# A nanobody interface with GTP cyclohydrolase 1 feedback regulatory protein

## The starting design

The starting design was a nanobody (VHH) modelled against a helical surface of GTP cyclohydrolase 1 feedback regulatory protein from Endopterygota. All structures were computer-generated, and every effect on binding was predicted from those models rather than measured.

Target sequence: MEIPANILMSSGTYAYVAVKASIHASDSAVFGLSEVEVKALVKRFSDYHRNVINGVLLKASPLDVVNALGQLGYKVVATTGEAEIVWTMQRDI

Starting nanobody: QVQLVESGGGLVQAGGSLRLSCAASGFTSIIIEMAWYRQAPGKEREWVAAIFLIGGDTKYADSVKGRFTISRDNAKNTVYLQMNSLKPEDTAVYYCYVESESDYWGQGTQVTVSA

A model of the two together, with the target as the first chain:
């Protein structure tokens, strides 16, 4: 006796990343990237990067990073903070 | 599996033009960079041109600037090299290169430029 599991299918799967920076910063921290995505951003934003806990620090303004993540298919879905802002970004997998 | 298929090579007179294509398939990760390299007999393989995913930036070796144009069709995962004003010294096997989670190379396509 087999019962189809088609009711268990959910909508698509998402990947999330976070960009963290002060509004006027020249550096941005990015969390949640895959290894290939890190390589792509590092190639775009020059030789300067540092690994941080669970992320990467890029020598780029937060909006430059957000725009670059847009080219990877990410969209901003939430923003929070005051002095330091976090942009939460989502793409379909 | 990952495949890179070059096409467009051939014999052309000096001053002529050719357009190389490299179709990439089987990739499960993003393609960070697509590039062309070339190797003449008895010489080391040399970089010719590259195009990057983010920003769409292009870069060229000094020997080809102003004559060659690299472009990318993301919908087809295909990179092109438009080669104009060809010279006999451009004669080489041209290799497609792709950087993703790893480095990938095509089998090469021969370009021969006669005087």
């Amino acid at each position: 006796m087999e019962i189809p599991a088609n009711i268990l299918m959910s909508s698509g799967t998402y990947a999330y990343v976070a960009v963290k920076a002060s509004i006027h910063a020249s550096d941005s921290a990015v969390f949640g990237l895959s290894e290939v995505e890190v390589k792509a951003l590092v190639k775009r934003f020059s030789d300067y990067h540092r690994n941080v806990i669970n992320g990467v620090l890029l020598k780029a303004s937060p909006l430059d990073v957000v725009n670059a993540l847009g080219q990877l298919g990410y969209k901003v879905v939430a923003t929070t903070g005051e002095a330091e802002i976090v942009w939460t970004m989502q793409r379909d997998i | 599996q990952v495949q890179l298929v070059e096409s467009g090579g051939g014999l052309v007179q000096a001053g002529g033009s050719l357009r190389l294509s490299c179709a990439a398939s089987g990739f499960t990760s993003i393609i960070i960079e697509m590039a062309w390299y070339r190797q003449a007999p008895g010489k080391e393989r040399e970089w010719v041109a590259a195009i990057f995913l983010i920003g769409g930036d292009t870069k060229y070796a000094d020997s080809v600037k102003g004559r060659f144009t690299i472009s990318r069709d993301n919908a087809k995962n295909t990179v092109y090299l438009q080669m104009n004003s060809l010279k006999p010294e451009d004669t080489a096997v041209y290799y497609c290169y792709v950087e993703s989670e790893s480095d990938y190379w095509g089998q090469g396509t021969q370009v021969t430029v006669s005087a």

Residues are numbered sequentially along each chain, not by an antibody scheme. In the nanobody's CDR1, S29 lay against target V36, I30 against V36 and E37, and I32 against V36, K39, A40 and K43. In CDR2, F52 rested on target K43 and L53 on L72, while I54 reached A40, L41, R44, A68 and L72. The backbone of binder G55 made a hydrogen bond to target Q71. Binder E33 in CDR1 and E99 in CDR3 each formed a salt bridge with target K43.

Each mutant was built on, and compared with, the best design at that point, here called the baseline.

## CDR2 beside target K43, R44 and Q71

The G55H mutant was predicted to bind far less avidly than the baseline. The glycine backbone had hydrogen-bonded to target Q71, but with histidine no reliable binding arrangement emerged. The cause therefore could not be traced to a contact, and glycine was retained.

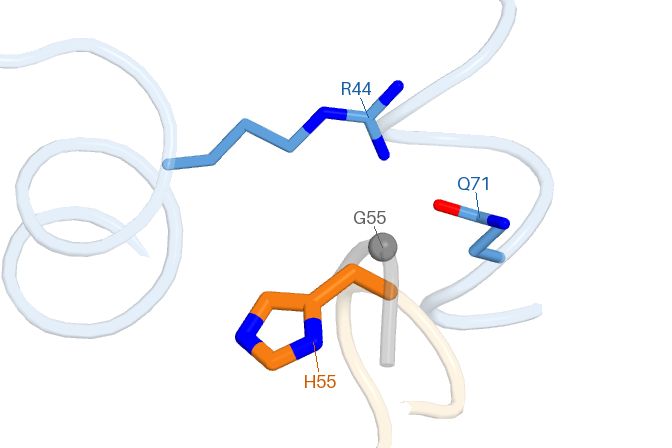
G55H near target R44 and Q71, with the old side chain in gray, the new one in orange and target residues in blue. Here and below, any dashes link polar atoms that lie close in one sampled model; some don't hold up in repeat predictions, and the text doesn't count them.

With F52T, predicted binding went up. Threonine still lay against target K43, as phenylalanine had. In addition, binder E33 now packed against that lysine, and binder D57 formed a salt bridge with target R44. Replacing a bulky ring with a small polar group may have let the loops settle more closely onto this basic surface. The mutant became the baseline.

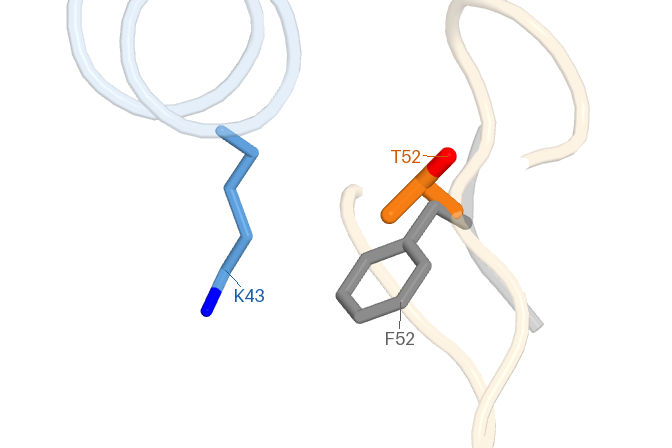
F52T beside target K43.

D57E appeared to leave modelled binding essentially unaffected. Aspartate had paired with target R44, whereas glutamate, longer by a methylene group, made no lasting contact with the target. That salt bridge thus seemed dispensable, at least while the position stayed acidic, and was unlikely to be the whole explanation for the effect of F52T. The baseline kept D57.

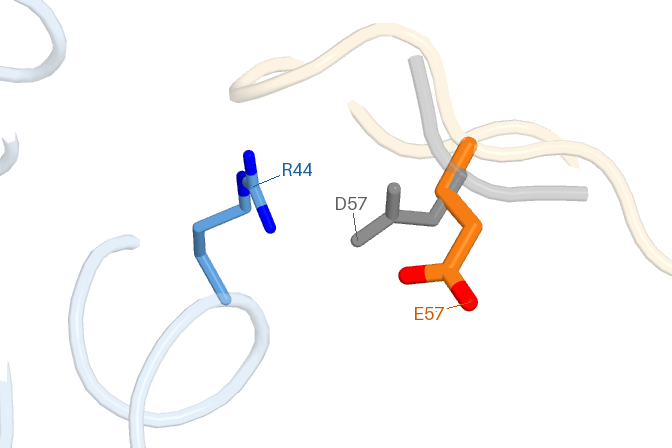
D57E beside target R44.

## CDR1 against the helix from V36 to K43

For I32M, the computed verdict was strongly unfavorable. Isoleucine had fitted against target V36, K39, A40 and the hydrocarbon stem of K43, but the methionine mutant could not be placed convincingly on the target. Methionine is also hydrophobic, so its longer, unbranched shape may have been the difficulty. It was not adopted.

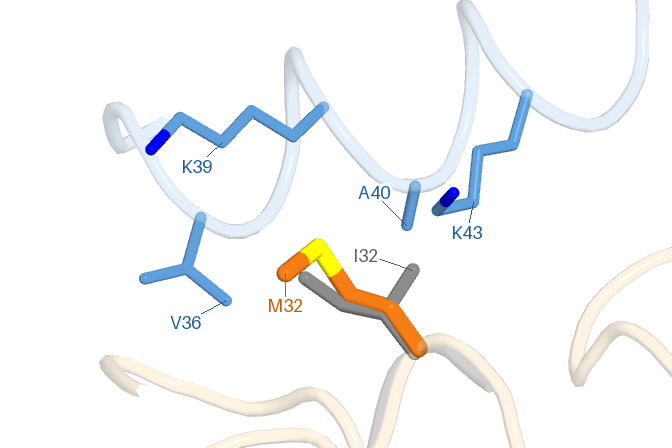
I32M with target V36, K39, A40 and K43.

The mutant combining I32Y and G55V showed greatly reduced predicted binding. It too lacked a dependable model of the complex, so the fate of the packing at position 32 and the hydrogen bond at position 55 was unknown. A large ring might have crowded the target helix, or valine might have strained CDR2. Neither mutation could be blamed individually, and both were dropped.

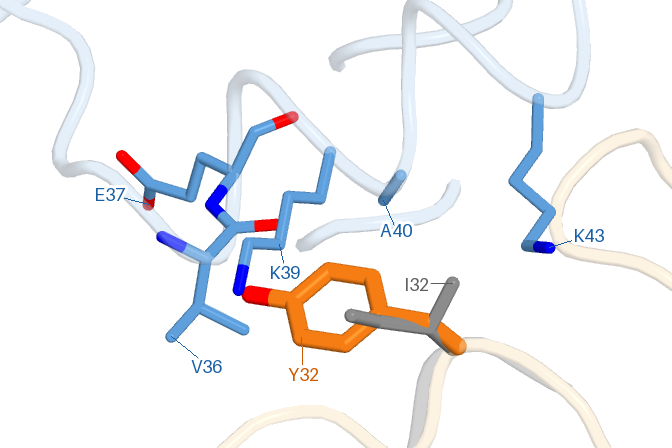
I32Y, with the mutant laid onto the earlier design's pose, near target V36, E37, K39, A40 and K43.

## The acidic residues facing target K43

E33R likely disfavored complex formation, according to the model. Glutamate had both packed against target K43 and paired with its charge, while arginine brought a positive group close to the lysine. Exchanging attraction for repulsion plausibly outweighed a new contact between binder I30 and target L72. E33 stayed.

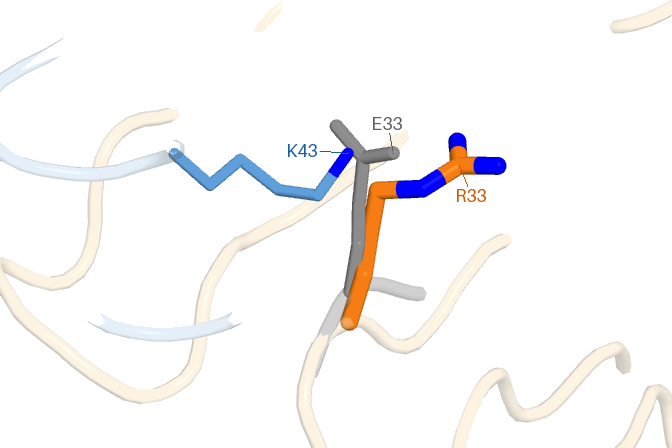
E33R beside target K43.

A nanobody carrying E33Y and G55W was expected to bind less avidly than the baseline. Tyrosine lay against target K43 but could not form the salt bridge. Tryptophan spread over target A40, L41, R44, A68, Q71 and L72, and hydrogen-bonded to the backbone of A40. Meanwhile, binder I54 lost A40 and L41, and binder I30 lost E37, so the indole partly took over surface that was already covered. Either this displacement or the missing charge could have been responsible, and neither mutation was kept.

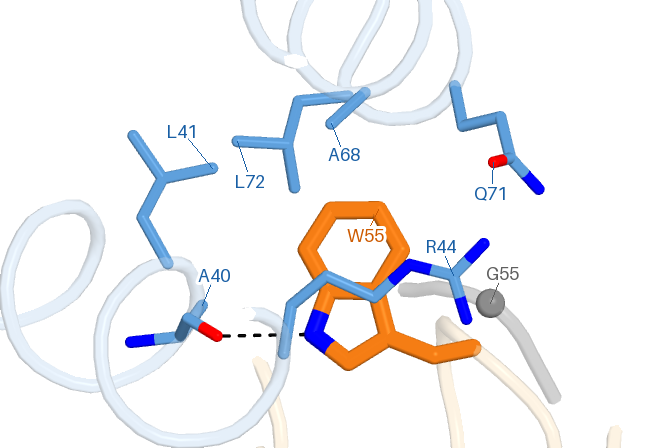
G55W among target A40, L41, R44, A68, Q71 and L72.

When E99R was introduced in CDR3, predicted binding fell sharply. Glutamate had formed a salt bridge with target K43, and the mutant yielded no trustworthy complex. A positive side chain was presumably ill suited to a surface presenting K39 and K43, and the baseline was unchanged.

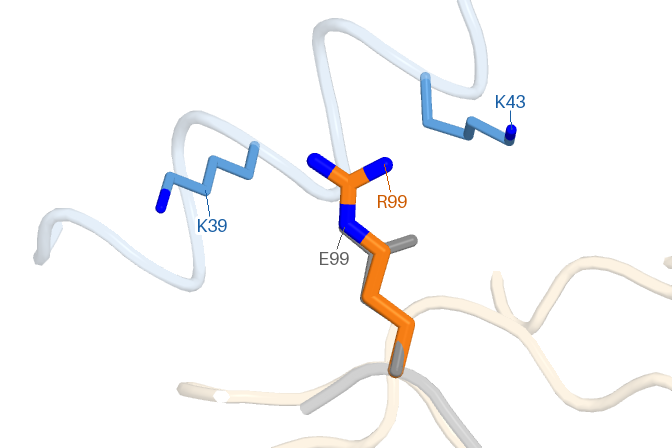
E99R near target K39 and K43.

E99H appeared to impair modelled binding severely, again without a well-defined pose. Histidine is mostly uncharged at neutral pH, so repulsion alone was an unlikely explanation for both results at this position. Their shared feature was the loss of the carboxylate that paired with target K43. E99 was retained.

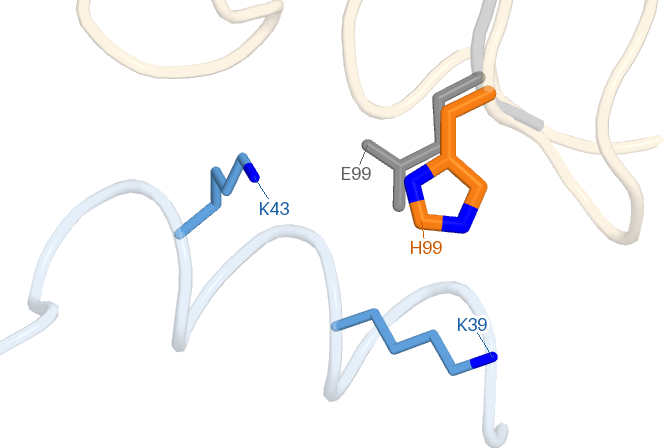
E99H near target K39 and K43.

The computed verdict on E33D was unfavorable. Aspartate preserved both the packing and the salt bridge with target K43. Binder I30 even gained contact with target L72, and binder E99 a salt bridge with K39. These contacts did not explain the decline, although the shorter side chain may have met the lysine at a poorer angle. Glutamate stayed, charge alone having seemed insufficient.

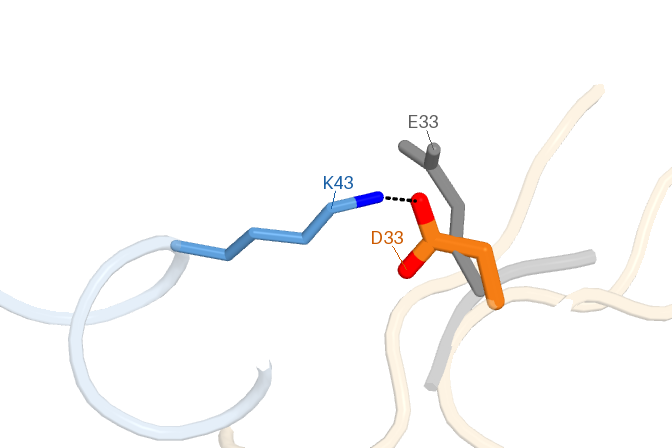
E33D beside target K43.

## The aliphatic residues of CDR2

The L53I mutant showed about the same predicted binding as the baseline. In that baseline, leucine only grazed target Q71 and L72. Isoleucine just brushed Q71, while binder I30 picked up contact with L72. A position so lightly engaged probably had little to gain or lose from altered branching, and leucine was kept.

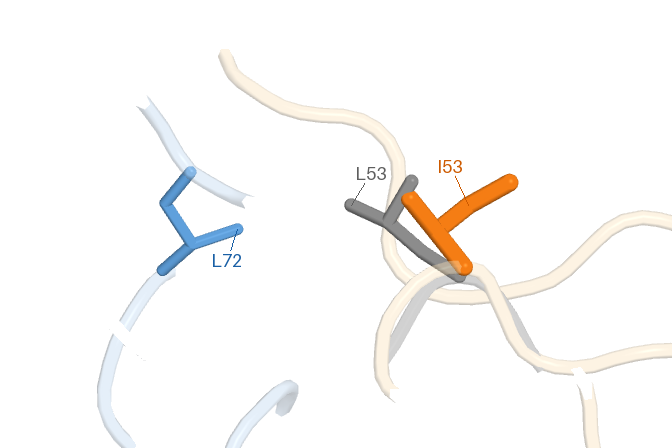
L53I near target L72.

I54V likely left complex formation much as it was, by prediction. The shorter valine no longer reached target L41 but still contacted A40, R44, A68 and L72. Most of this largely hydrophobic patch thus remained covered, which suggested that reaching L41 mattered little. The baseline kept I54.

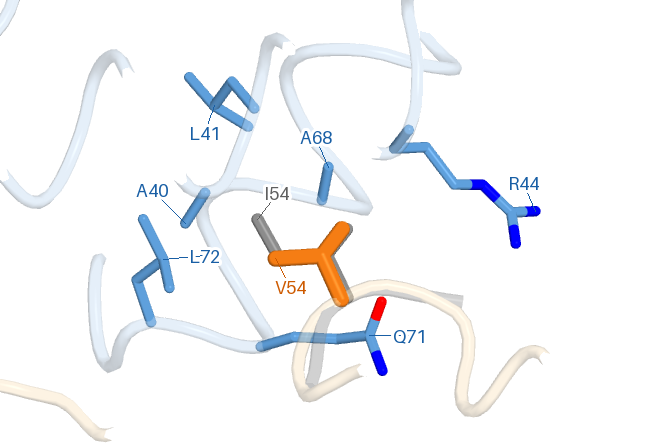
I54V with target A40, L41, R44, A68, Q71 and L72.

## Loop contacts along the target's helices

The mutant with S29D and G55Y was predicted to bind more avidly than the baseline. Aspartate packed against target V36, which serine had by then only skimmed. Tyrosine replaced the glycine's hydrogen bond to target Q71 with packing against R44, A68 and Q71, and hydrogen bonds to the backbone of N67 and A68. Binder I54 kept its partners and added Q71, so this ring, unlike the earlier tryptophan, extended the interface without displacing its neighbor. The gain could not be assigned to either mutation alone, and both entered the baseline.

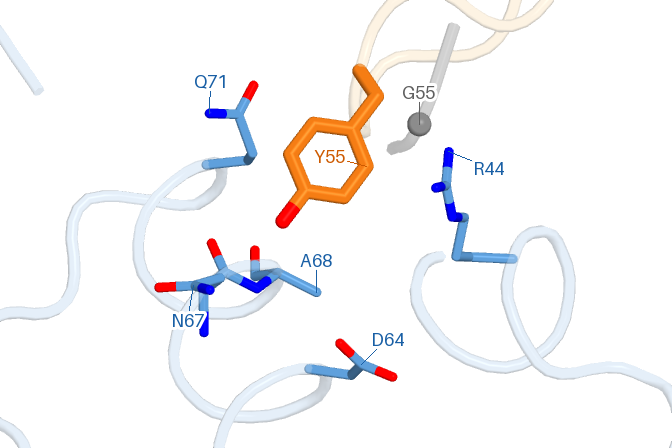
G55Y among target R44, D64, N67, A68 and Q71.

With I54L and S100T together, predicted binding went down. Leucine touched the same target residues as isoleucine. In CDR3, where serine had made only glancing contact with target V36, threonine formed a backbone hydrogen bond to K39. However, binder Y55 lost its hydrogen bond to the backbone of target N67. Leucine's different branching may have nudged the adjacent tyrosine, but the mutations were not separated, and both were set aside.

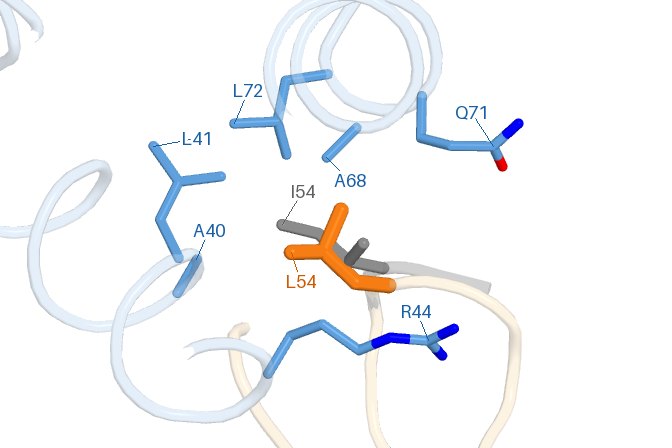
I54L with target A40, L41, R44, A68, Q71 and L72.

D57Y appeared to impair modelled binding greatly. Tyrosine packed against target R44 and hydrogen-bonded to it, in place of the salt bridge. Since D57E had lost that bridge without apparent cost, the broken pairing was not a sufficient explanation. The bulk of the ring, or the removal of negative charge near a basic surface, fitted both results better. D57 remained.

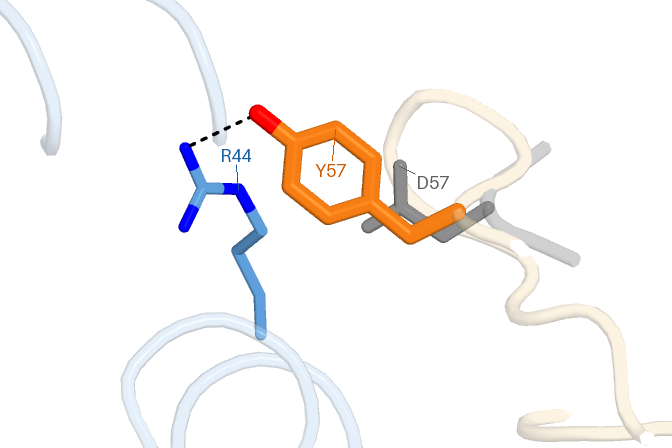
D57Y beside target R44.

For I32V, the computed verdict was favorable. Valine gave up contact with target V36 but kept K39, A40 and K43. The backbone of binder S100 gained a hydrogen bond to target K39, while binder I54 lost contact with R44. Taken with the methionine result, this suggested a tight site where a compact, β-branched side chain let CDR3 approach the helix. The mutant became the baseline.

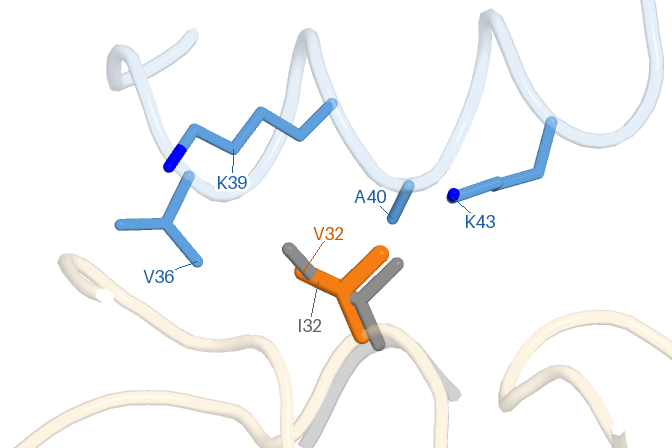
I32V with target V36, K39, A40 and K43.

## The assembled interface

The best design carried S29D, I32V, F52T and G55Y. It was predicted to bind far better than the starting nanobody, although confidence in its modelled interface was only moderate.

Final nanobody: QVQLVESGGGLVQAGGSLRLSCAASGFTDIIVEMAWYRQAPGKEREWVAAITLIYGDTKYADSVKGRFTISRDNAKNTVYLQMNSLKPEDTAVYYCYVESESDYWGQGTQVTVSA

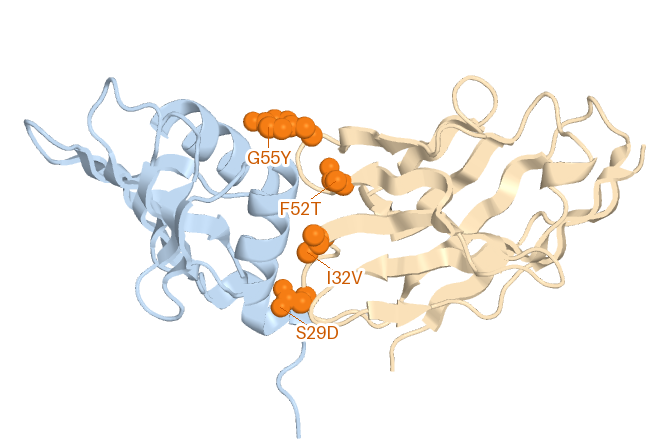
The final complex, with the target in pale blue, the binder in pale orange and side chains that differ from the start as orange spheres.

## What the predictions favored

The predictions favored acidic binder residues facing the target's basic helix. Glutamates at 33 and 99 paired with target K43, and position 57, near R44, accepted either aspartate or glutamate. Small, β-branched residues suited the positions beside K43, with valine at 32 and threonine at 52. In CDR3, the backbones of S100 and E101 hydrogen-bonded to target K39.

The hydrophobic patch around target A40, A68 and L72 was served about equally by isoleucine or valine at binder position 54, while peripheral position 53 took leucine or isoleucine. Tyrosine at 55, reaching the backbone of target N67 and A68, and aspartate at 29, against V36, were favored as a pair.

The predictions argued against positive charge facing K43, histidine at 55 or 99, a shortened acid at 33, methionine at 32 and tyrosine at 57. They also disfavored I32Y with G55V, E33Y with G55W, and I54L with S100T, though only as combinations. Overall, they favored a close steric fit and complementary charge over simply adding contacts.